The starting design was a 121-residue nanobody directed at a putative peptidoglycan binding protein from Actinomycetes.

Target: MAAALNLGTSGPAEANTHVGVLGDCYGCINHGHGVWCVQHMLNVLGYHAGAEDSLFGPKTSDAVRLFQQDNVNGRPDGFVGPVTGTILLDTWQDTGHNNGWGGYCGKYLPTTHN

Starting nanobody: QVQLVETGGGSVQAGDSLTLSCAASERIDSFQMMGWYRQVPGKEREPVAALIISIDDTNYADSVEGRFTISRDNAKNTMYLRMSSLKPEDTAVYYCAAERLTRSGEYYDYWGQGTQVTVSS

Predicted structure:
Amino acid sequence: MAAALNLGTSGPAEANTHVGVLGDCYGCINHGHGVWCVQHMLNVLGYHAGAEDSLFGPKTSDAVRLFQQDNVNGRPDGFVGPVTGTILLDTWQDTGHNNGWGGYCGKYLPTTHN
Amino acid sequence: QVQLVETGGGSVQAGDSLTLSCAASERIDSFQMMGWYRQVPGKEREPVAALIISIDDTNYADSVEGRFTISRDNAKNTMYLRMSSLKPEDTAVYYCAAERLTRSGEYYDYWGQGTQVTVSS
Repeated sequence: MAAALNLGTSGPAEANTHVGVLGDCYGCINHGHGVWCVQHMLNVLGYHAGAEDSLFGPKTSDAVRLFQQDNVNGRPDGFVGPVTGTILLDTWQDTGHNNGWGGYCGKYLPTTHN
Repeated sequence: QVQLVETGGGSVQAGDSLTLSCAASERIDSFQMMGWYRQVPGKEREPVAALIISIDDTNYADSVEGRFTISRDNAKNTMYLRMSSLKPEDTAVYYCAAERLTRSGEYYDYWGQGTQVTVSS
């Protein structure tokens, strides 16, 4: 059933059909397409999320907290849940950049709506 | 300045295949993301396919998934879009684009001038 998936296929596989919380916390998603999107978007927005390596580390967590302090009501926790994900995509859209809501990153960030 | 040049467009019949090329004036691995977009006159430009350079990942619009394949040849500084099973609704001007984030944090996107693809029934 799963064994054929180890043969190095080149196509994108959806890592998760439900987008959970991104973070370095217990039970969080700490790697993959959504993490890359957080890193890339935060770096472009000036928050210094570290290397765009798709691995959620301390620099990424710190950048999320700074973004939350500026843009998200509530306690900055360094995790990207549906509220932070939605605000990140909205902020990205306001800059006129591509690959947000209608593109690559809109598929991989947790949001309050689709 | 970075230049992107699309080639390979043309007129074909429904069901045919066509491969577009995007030659870049700089190394492809200097970009964070590259992609293909298309535009029909009077409509907004829409994404078709994306290539995330740093993690070598790809993504496709739902309308082309399974029919189109994005790829690259780093030695030639060229990105490709292989389009198969073409339909009249794929008729558009196709643009390649690239994104760069400099070490100082400056963001740039670059666009080619476009190449026409026309698919007749």

All structures and effects on binding came from computational prediction, not laboratory experiment. Residues are numbered sequentially along each chain, without an antibody numbering scheme.

The nanobody sat against a largely helical surface. Its CDR1 and CDR2 gathered around target Trp36 and Tyr104, while CDR3 reached target His40, Asn43, Val44 and His97. Framework residues met the target's Asn98, Asn99 and Lys107.

## Mutant 1: Q32K

Binder Gln32, in CDR1, grazed target Trp36, His40 and Glu52. For binding to the target, Q32K was predicted to be harmful. No reliable pose emerged, so the loss could not be traced to a particular contact.

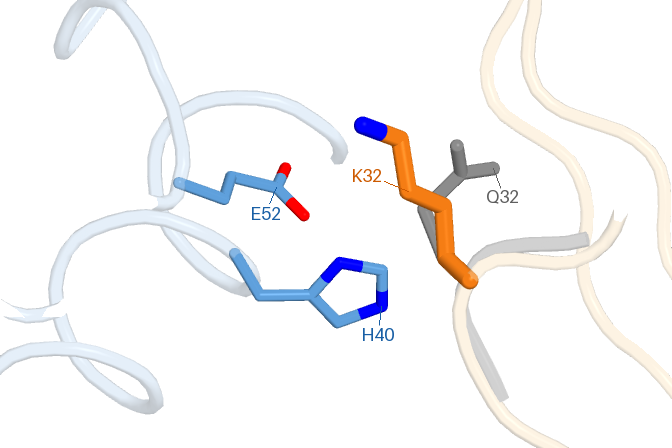
Q32K near target His40 and Glu52, with the old side chain gray, the new one orange and target residues blue. Here and below, any dashes link polar atoms that lie close in one sampled model; a bond that most other predictions lack is treated as absent in the text.

## Mutant 2: Y107N and D109Y

In CDR3, Tyr107 rested on target Val44 and His97, while Asp109 had no stable partner. With Y107N and D109Y in place, predicted engagement was worse than by the running best. The pose became uncertain. Small, polar asparagine may have covered Val44 poorly, although neither substitution was tested alone.

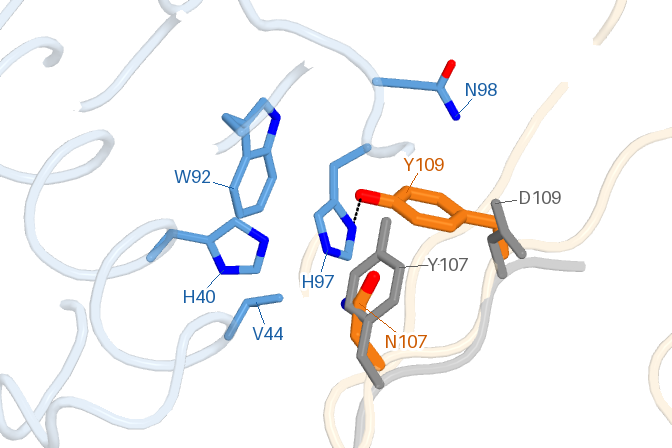
Y107N and D109Y near target Val44, His97 and Asn98.

## Mutant 3: Y107I and D109N

Y107I and D109N altered the same pair, the ring against target Val44 and His97 and the unengaged aspartate. Together they appeared to hurt predicted binding severely. No dependable pose was found. Hydrophobicity alone may not have sufficed at binder position 107, though Asn109 could also have contributed.

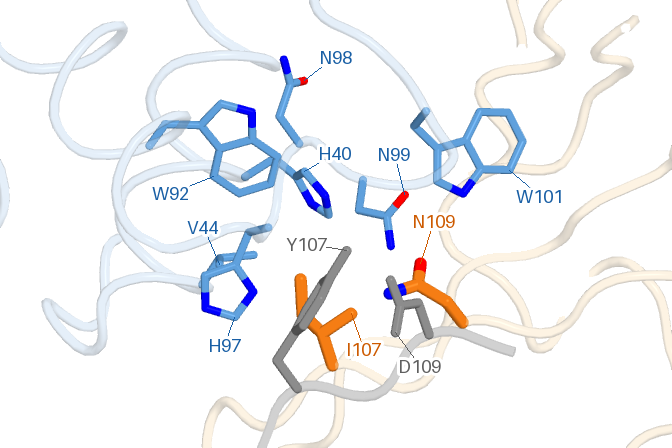
Y107I and D109N near target Val44, His97 and Asn98.

## Mutant 4: Y107F

Y107F removed only the hydroxyl from the ring lying on target Val44 and His97. For predicted binding it was inconsequential, and the running best stood. Phenylalanine kept the same contacts, suggesting that the ring mattered more than its hydroxyl.

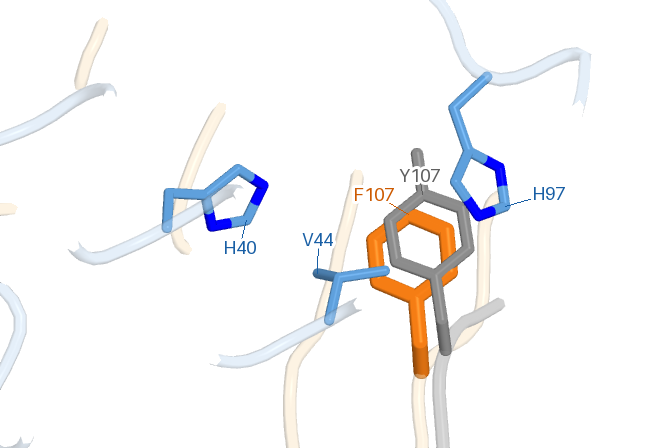
Y107F beside target His40, Val44 and His97.

## Mutant 5: I52D

Binder Ile52, in CDR2, nestled against target Trp36 and Tyr104. With I52D in place, modelled engagement fell far below that of the running best. The mutant lacked a credible pose, probably because a carboxylate is costly to bury against aromatic rings.

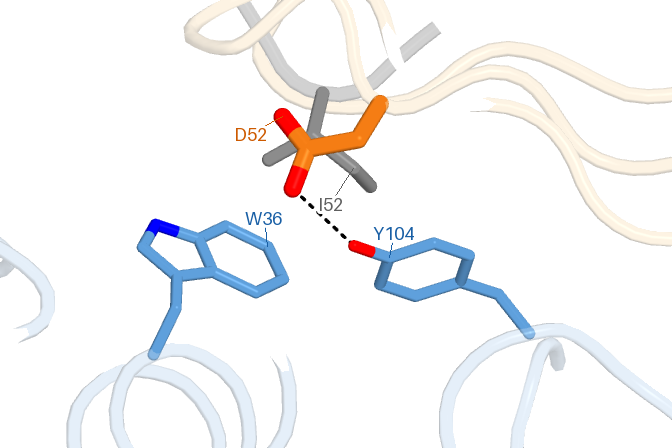
I52D beside target Trp36 and Tyr104.

## Mutant 6: M33I and S54T

Binder Met33 touched target Trp36, Asn99 and Tyr104, while binder Ser54 hydrogen-bonded to Trp36 and the backbone of target Glu52. M33I with S54T appeared to help predicted binding greatly, and this mutant became the running best.

Ile33 kept the aromatic contacts but left Asn99. Thr54 retained the hydrogen bonds and added packing against Glu52, while binder Asp57 lost its hydrogen bond to target His33. The β-branched side chains may have fitted more rigidly, but this comparison could not divide the credit.

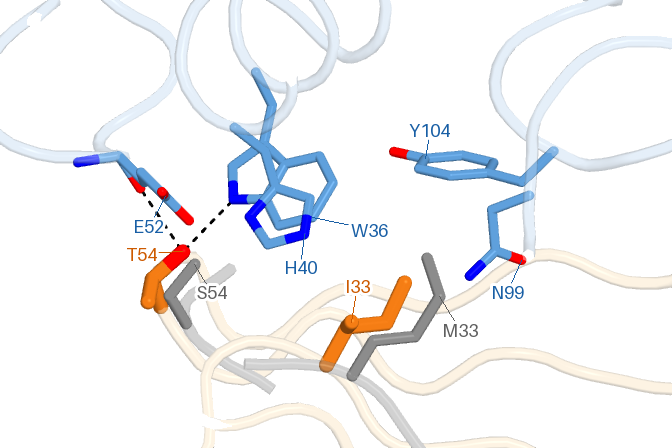
M33I and S54T among target Trp36, Glu52, Asn99 and Tyr104.

## Mutant 7: I52E

I52E again replaced the isoleucine against target Trp36 and Tyr104, now with a longer acid. The predicted effect on binding was very harmful. No convincing pose remained, suggesting that extra reach did not relieve the cost of burying a charge.

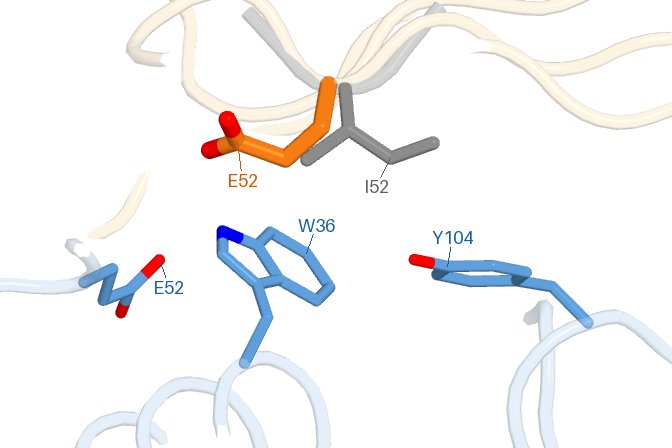
I52E, overlaid on the earlier design's pose, near target Trp36, Glu52 and Tyr104.

## Mutant 8: I33V

Binder Ile33 lay against target Trp36 and Tyr104. With I33V in place, the target was predicted to be engaged far worse than by the running best. The mutant could not be placed reliably. Valine is branched like isoleucine but a carbon shorter, so reach probably mattered.

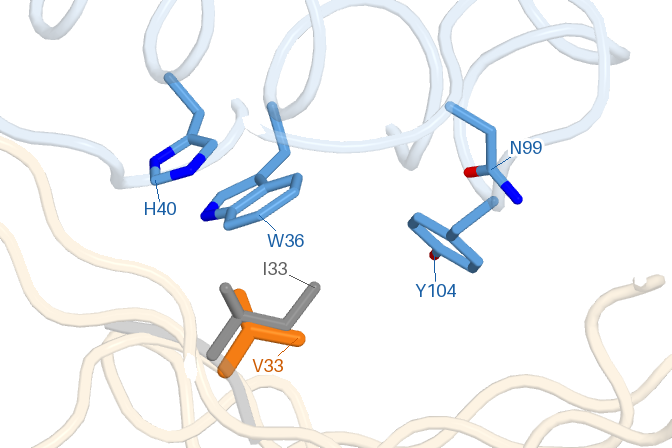
I33V near target Trp36, His40, Asn99 and Tyr104.

## Mutant 9: E99Q

In the running best, CDR3 Glu99 hydrogen-bonded to target His40 and Asn99. E99Q appeared to hurt predicted binding. Glutamine kept the His40 bond but exchanged Asn99 for the backbone of target Asn98. The charged carboxylate may have been the better partner for histidine.

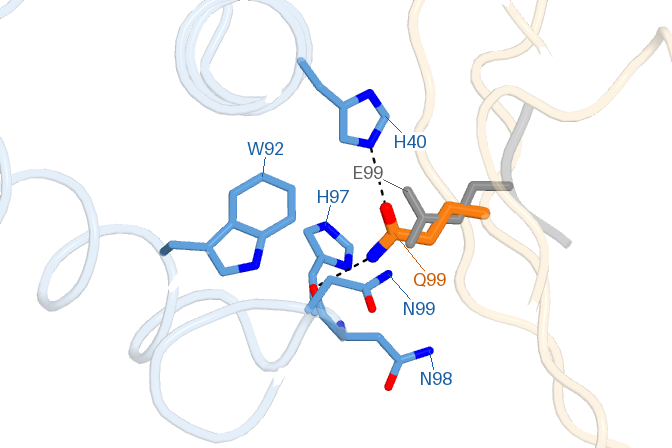
E99Q near target His40, Asn98 and Asn99.

## Mutant 10: R100L and L101R

In CDR3, Arg100 had no lasting target contact, whereas Leu101 leaned on target Asn43 and Val44. For binding, R100L with L101R was computed to be harmful.

Neither new residue held the target. Binder Tyr107 and Asp109 gained contacts with His40 and His97, respectively, but Thr54 lost hold of target Glu52, and Glu99 its bond to target Asn99. Moving the leucine probably uncovered a hydrophobic spot that arginine suited poorly.

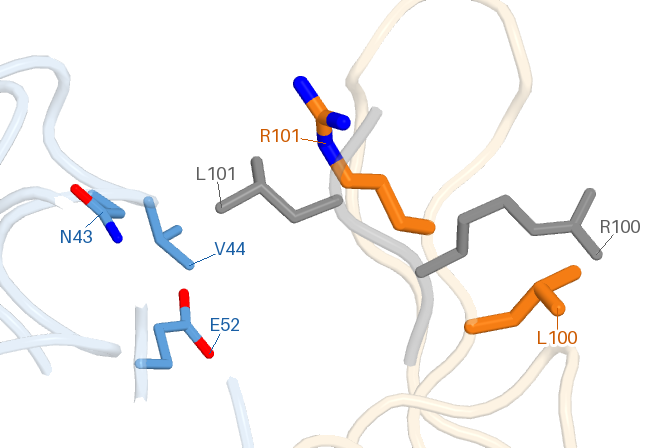
R100L and L101R near target Asn43, Val44 and Glu52.

## Mutant 11: I55G and Y107V

Binder Ile55 covered target Trp36, Asp53 and Ser54, while Tyr107 covered Val44 and His97. With I55G and Y107V in place, expected engagement was far worse than by the running best. No trustworthy pose resulted. Both substitutions removed packing surface, and either could have been responsible.

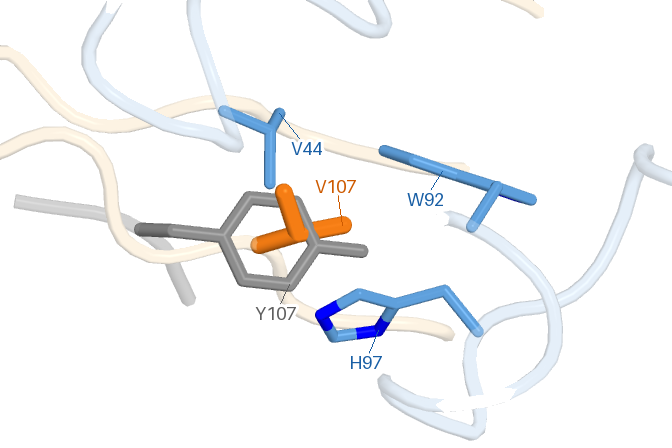
Y107V near target Val44, Trp92 and His97.

## Mutant 12: Q32E and I33E

Binder Gln32 now rested on target His40, and Ile33 on Trp36 and Tyr104. Q32E with I33E appeared to hurt predicted binding badly. The pose was unresolved. A charge against the aromatic pair was a plausible cause, though Glu32 may have shared the blame.

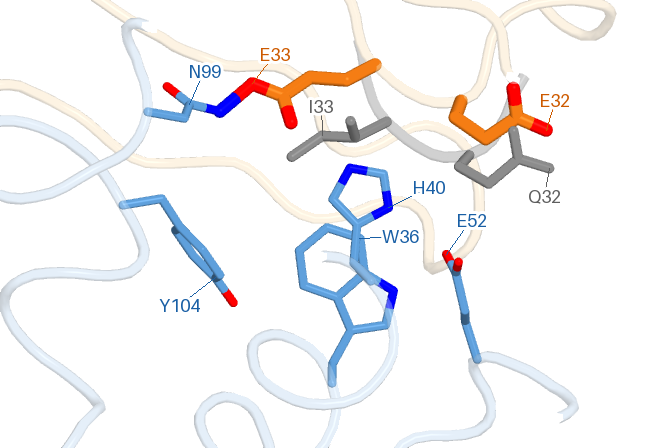
Q32E and I33E near target Trp36, His40, Glu52 and Tyr104.

## Mutant 13: Q32H and E99L

Binder Gln32 and Glu99 both met target His40, with Glu99 also bonding to target Asn99. For binding to the target, Q32H with E99L was predicted to be very harmful. No pose was well supported. Leucine cannot make the glutamate's hydrogen bonds, a likely cost, but the histidine's share was unknown.

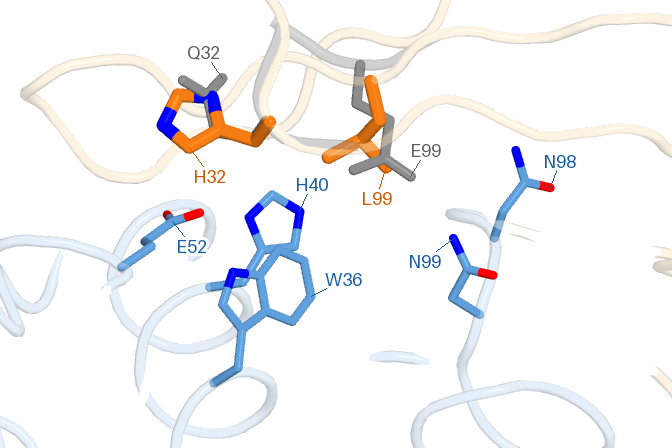
Q32H and E99L, overlaid on the earlier design's pose, near target Trp36, His40 and Asn99.

## Mutant 14: T54S

Binder Thr54 hydrogen-bonded to target Trp36 and the Glu52 backbone, and also packed against Glu52. With T54S in place, modelled engagement was worse than by the running best.

Serine kept the bonds, and binder Asp57 regained its bond to target His33, but the Glu52 packing disappeared, as did Ile33's contact with Tyr104. This isolated reversion suggested that threonine's methyl group had contributed to the earlier gain.

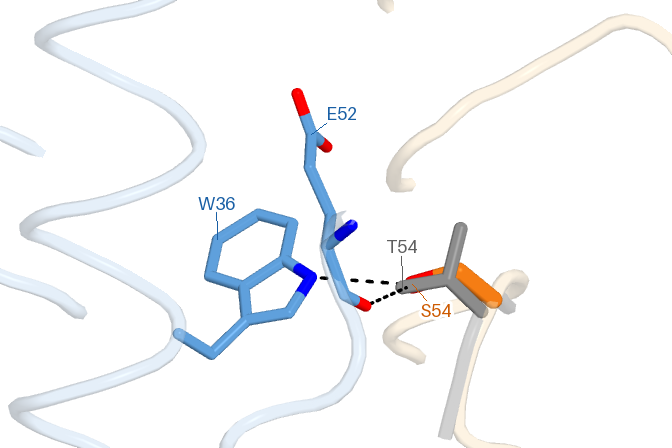
T54S beside target Trp36 and Glu52.

## Mutant 15: A50F

Binder Ala50, in CDR2, made no consistent contact with the target. A50F appeared to help predicted binding and was carried forward as the running best. The ring reached target Asn99 and Tyr104, probably filling vacant space, which seemed to outweigh losing the hydrogen bond from binder Glu99 to Asn99.

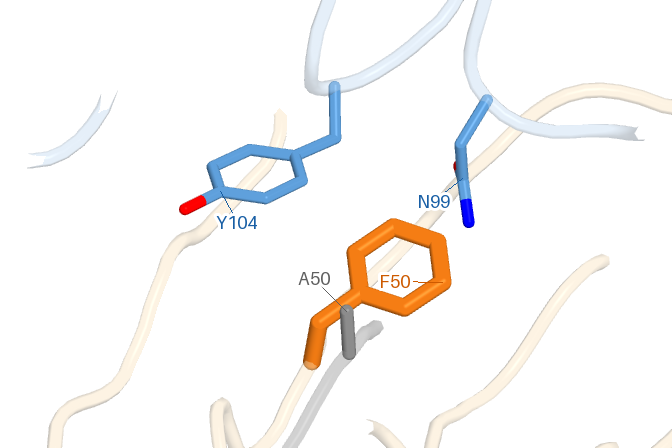
A50F beside target Asn99 and Tyr104.

## Mutant 16: D109F

Binder Asp109 only brushed target Asn98. For binding to the target, D109F was predicted to be beneficial, and it was retained.

Phenylalanine settled against Asn98, and framework Pro47 gained contact with target Gly103. Binder Tyr37 lost its bond to Asn99, and Trp111 left Asn98. A ring probably covered this loop better than a short acid. The earlier loss with similarly aromatic Tyr109 may therefore have reflected the accompanying Y107N.

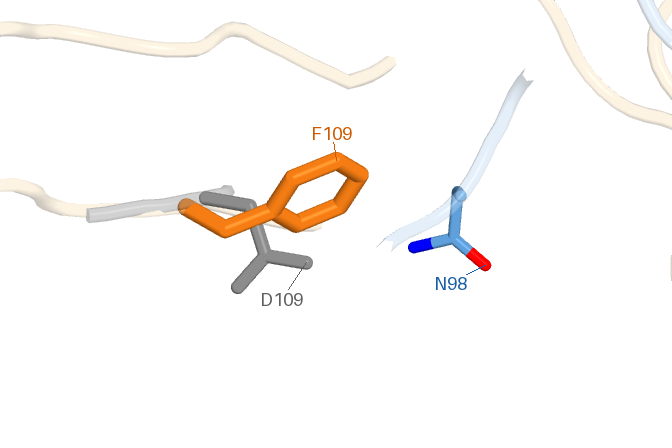
D109F beside target Asn98.

## What the predictions favored

The best design overall carried M33I, A50F, S54T and D109F. Its interface was modelled with confidence, and its predicted binding far exceeded that of the start.

Final nanobody: QVQLVETGGGSVQAGDSLTLSCAASERIDSFQIMGWYRQVPGKEREPVAFLIITIDDTNYADSVEGRFTISRDNAKNTMYLRMSSLKPEDTAVYYCAAERLTRSGEYYFYWGQGTQVTVSS

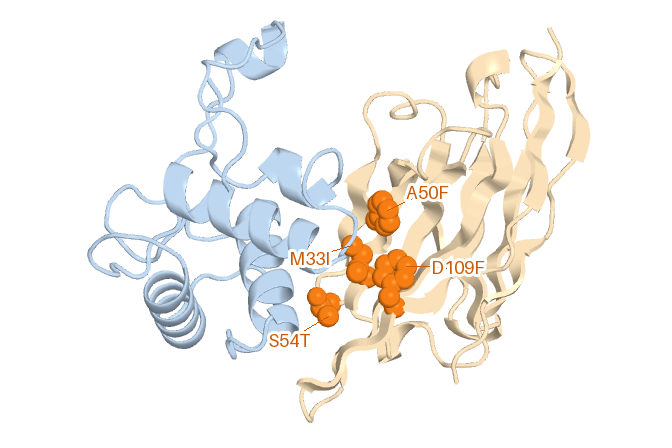
The final complex, with the target pale blue, the binder pale orange and side chains that differ from the start as orange spheres.

The predictions favored hydrophobic cover for target Trp36 and Tyr104, supplied by binder Ile33 and Ile52, with Ile55 also on Trp36. Beside them, Thr54 combined hydrogen bonding with packing on target Glu52. Target His40 was best served by binder Glu99, with Gln32 alongside, and Val44 by Leu101 and an aromatic ring at binder position 107. Phenylalanines at binder positions 50 and 109 suited target Asn99 and Asn98, respectively.

The predictions disfavored acids facing the aromatic pair, shortening binder positions 33 or 54, lysine at 32 and neutralizing Glu99. Replacing Leu101 or the ring at 107 also looked unfavorable, although that evidence came only from paired substitutions.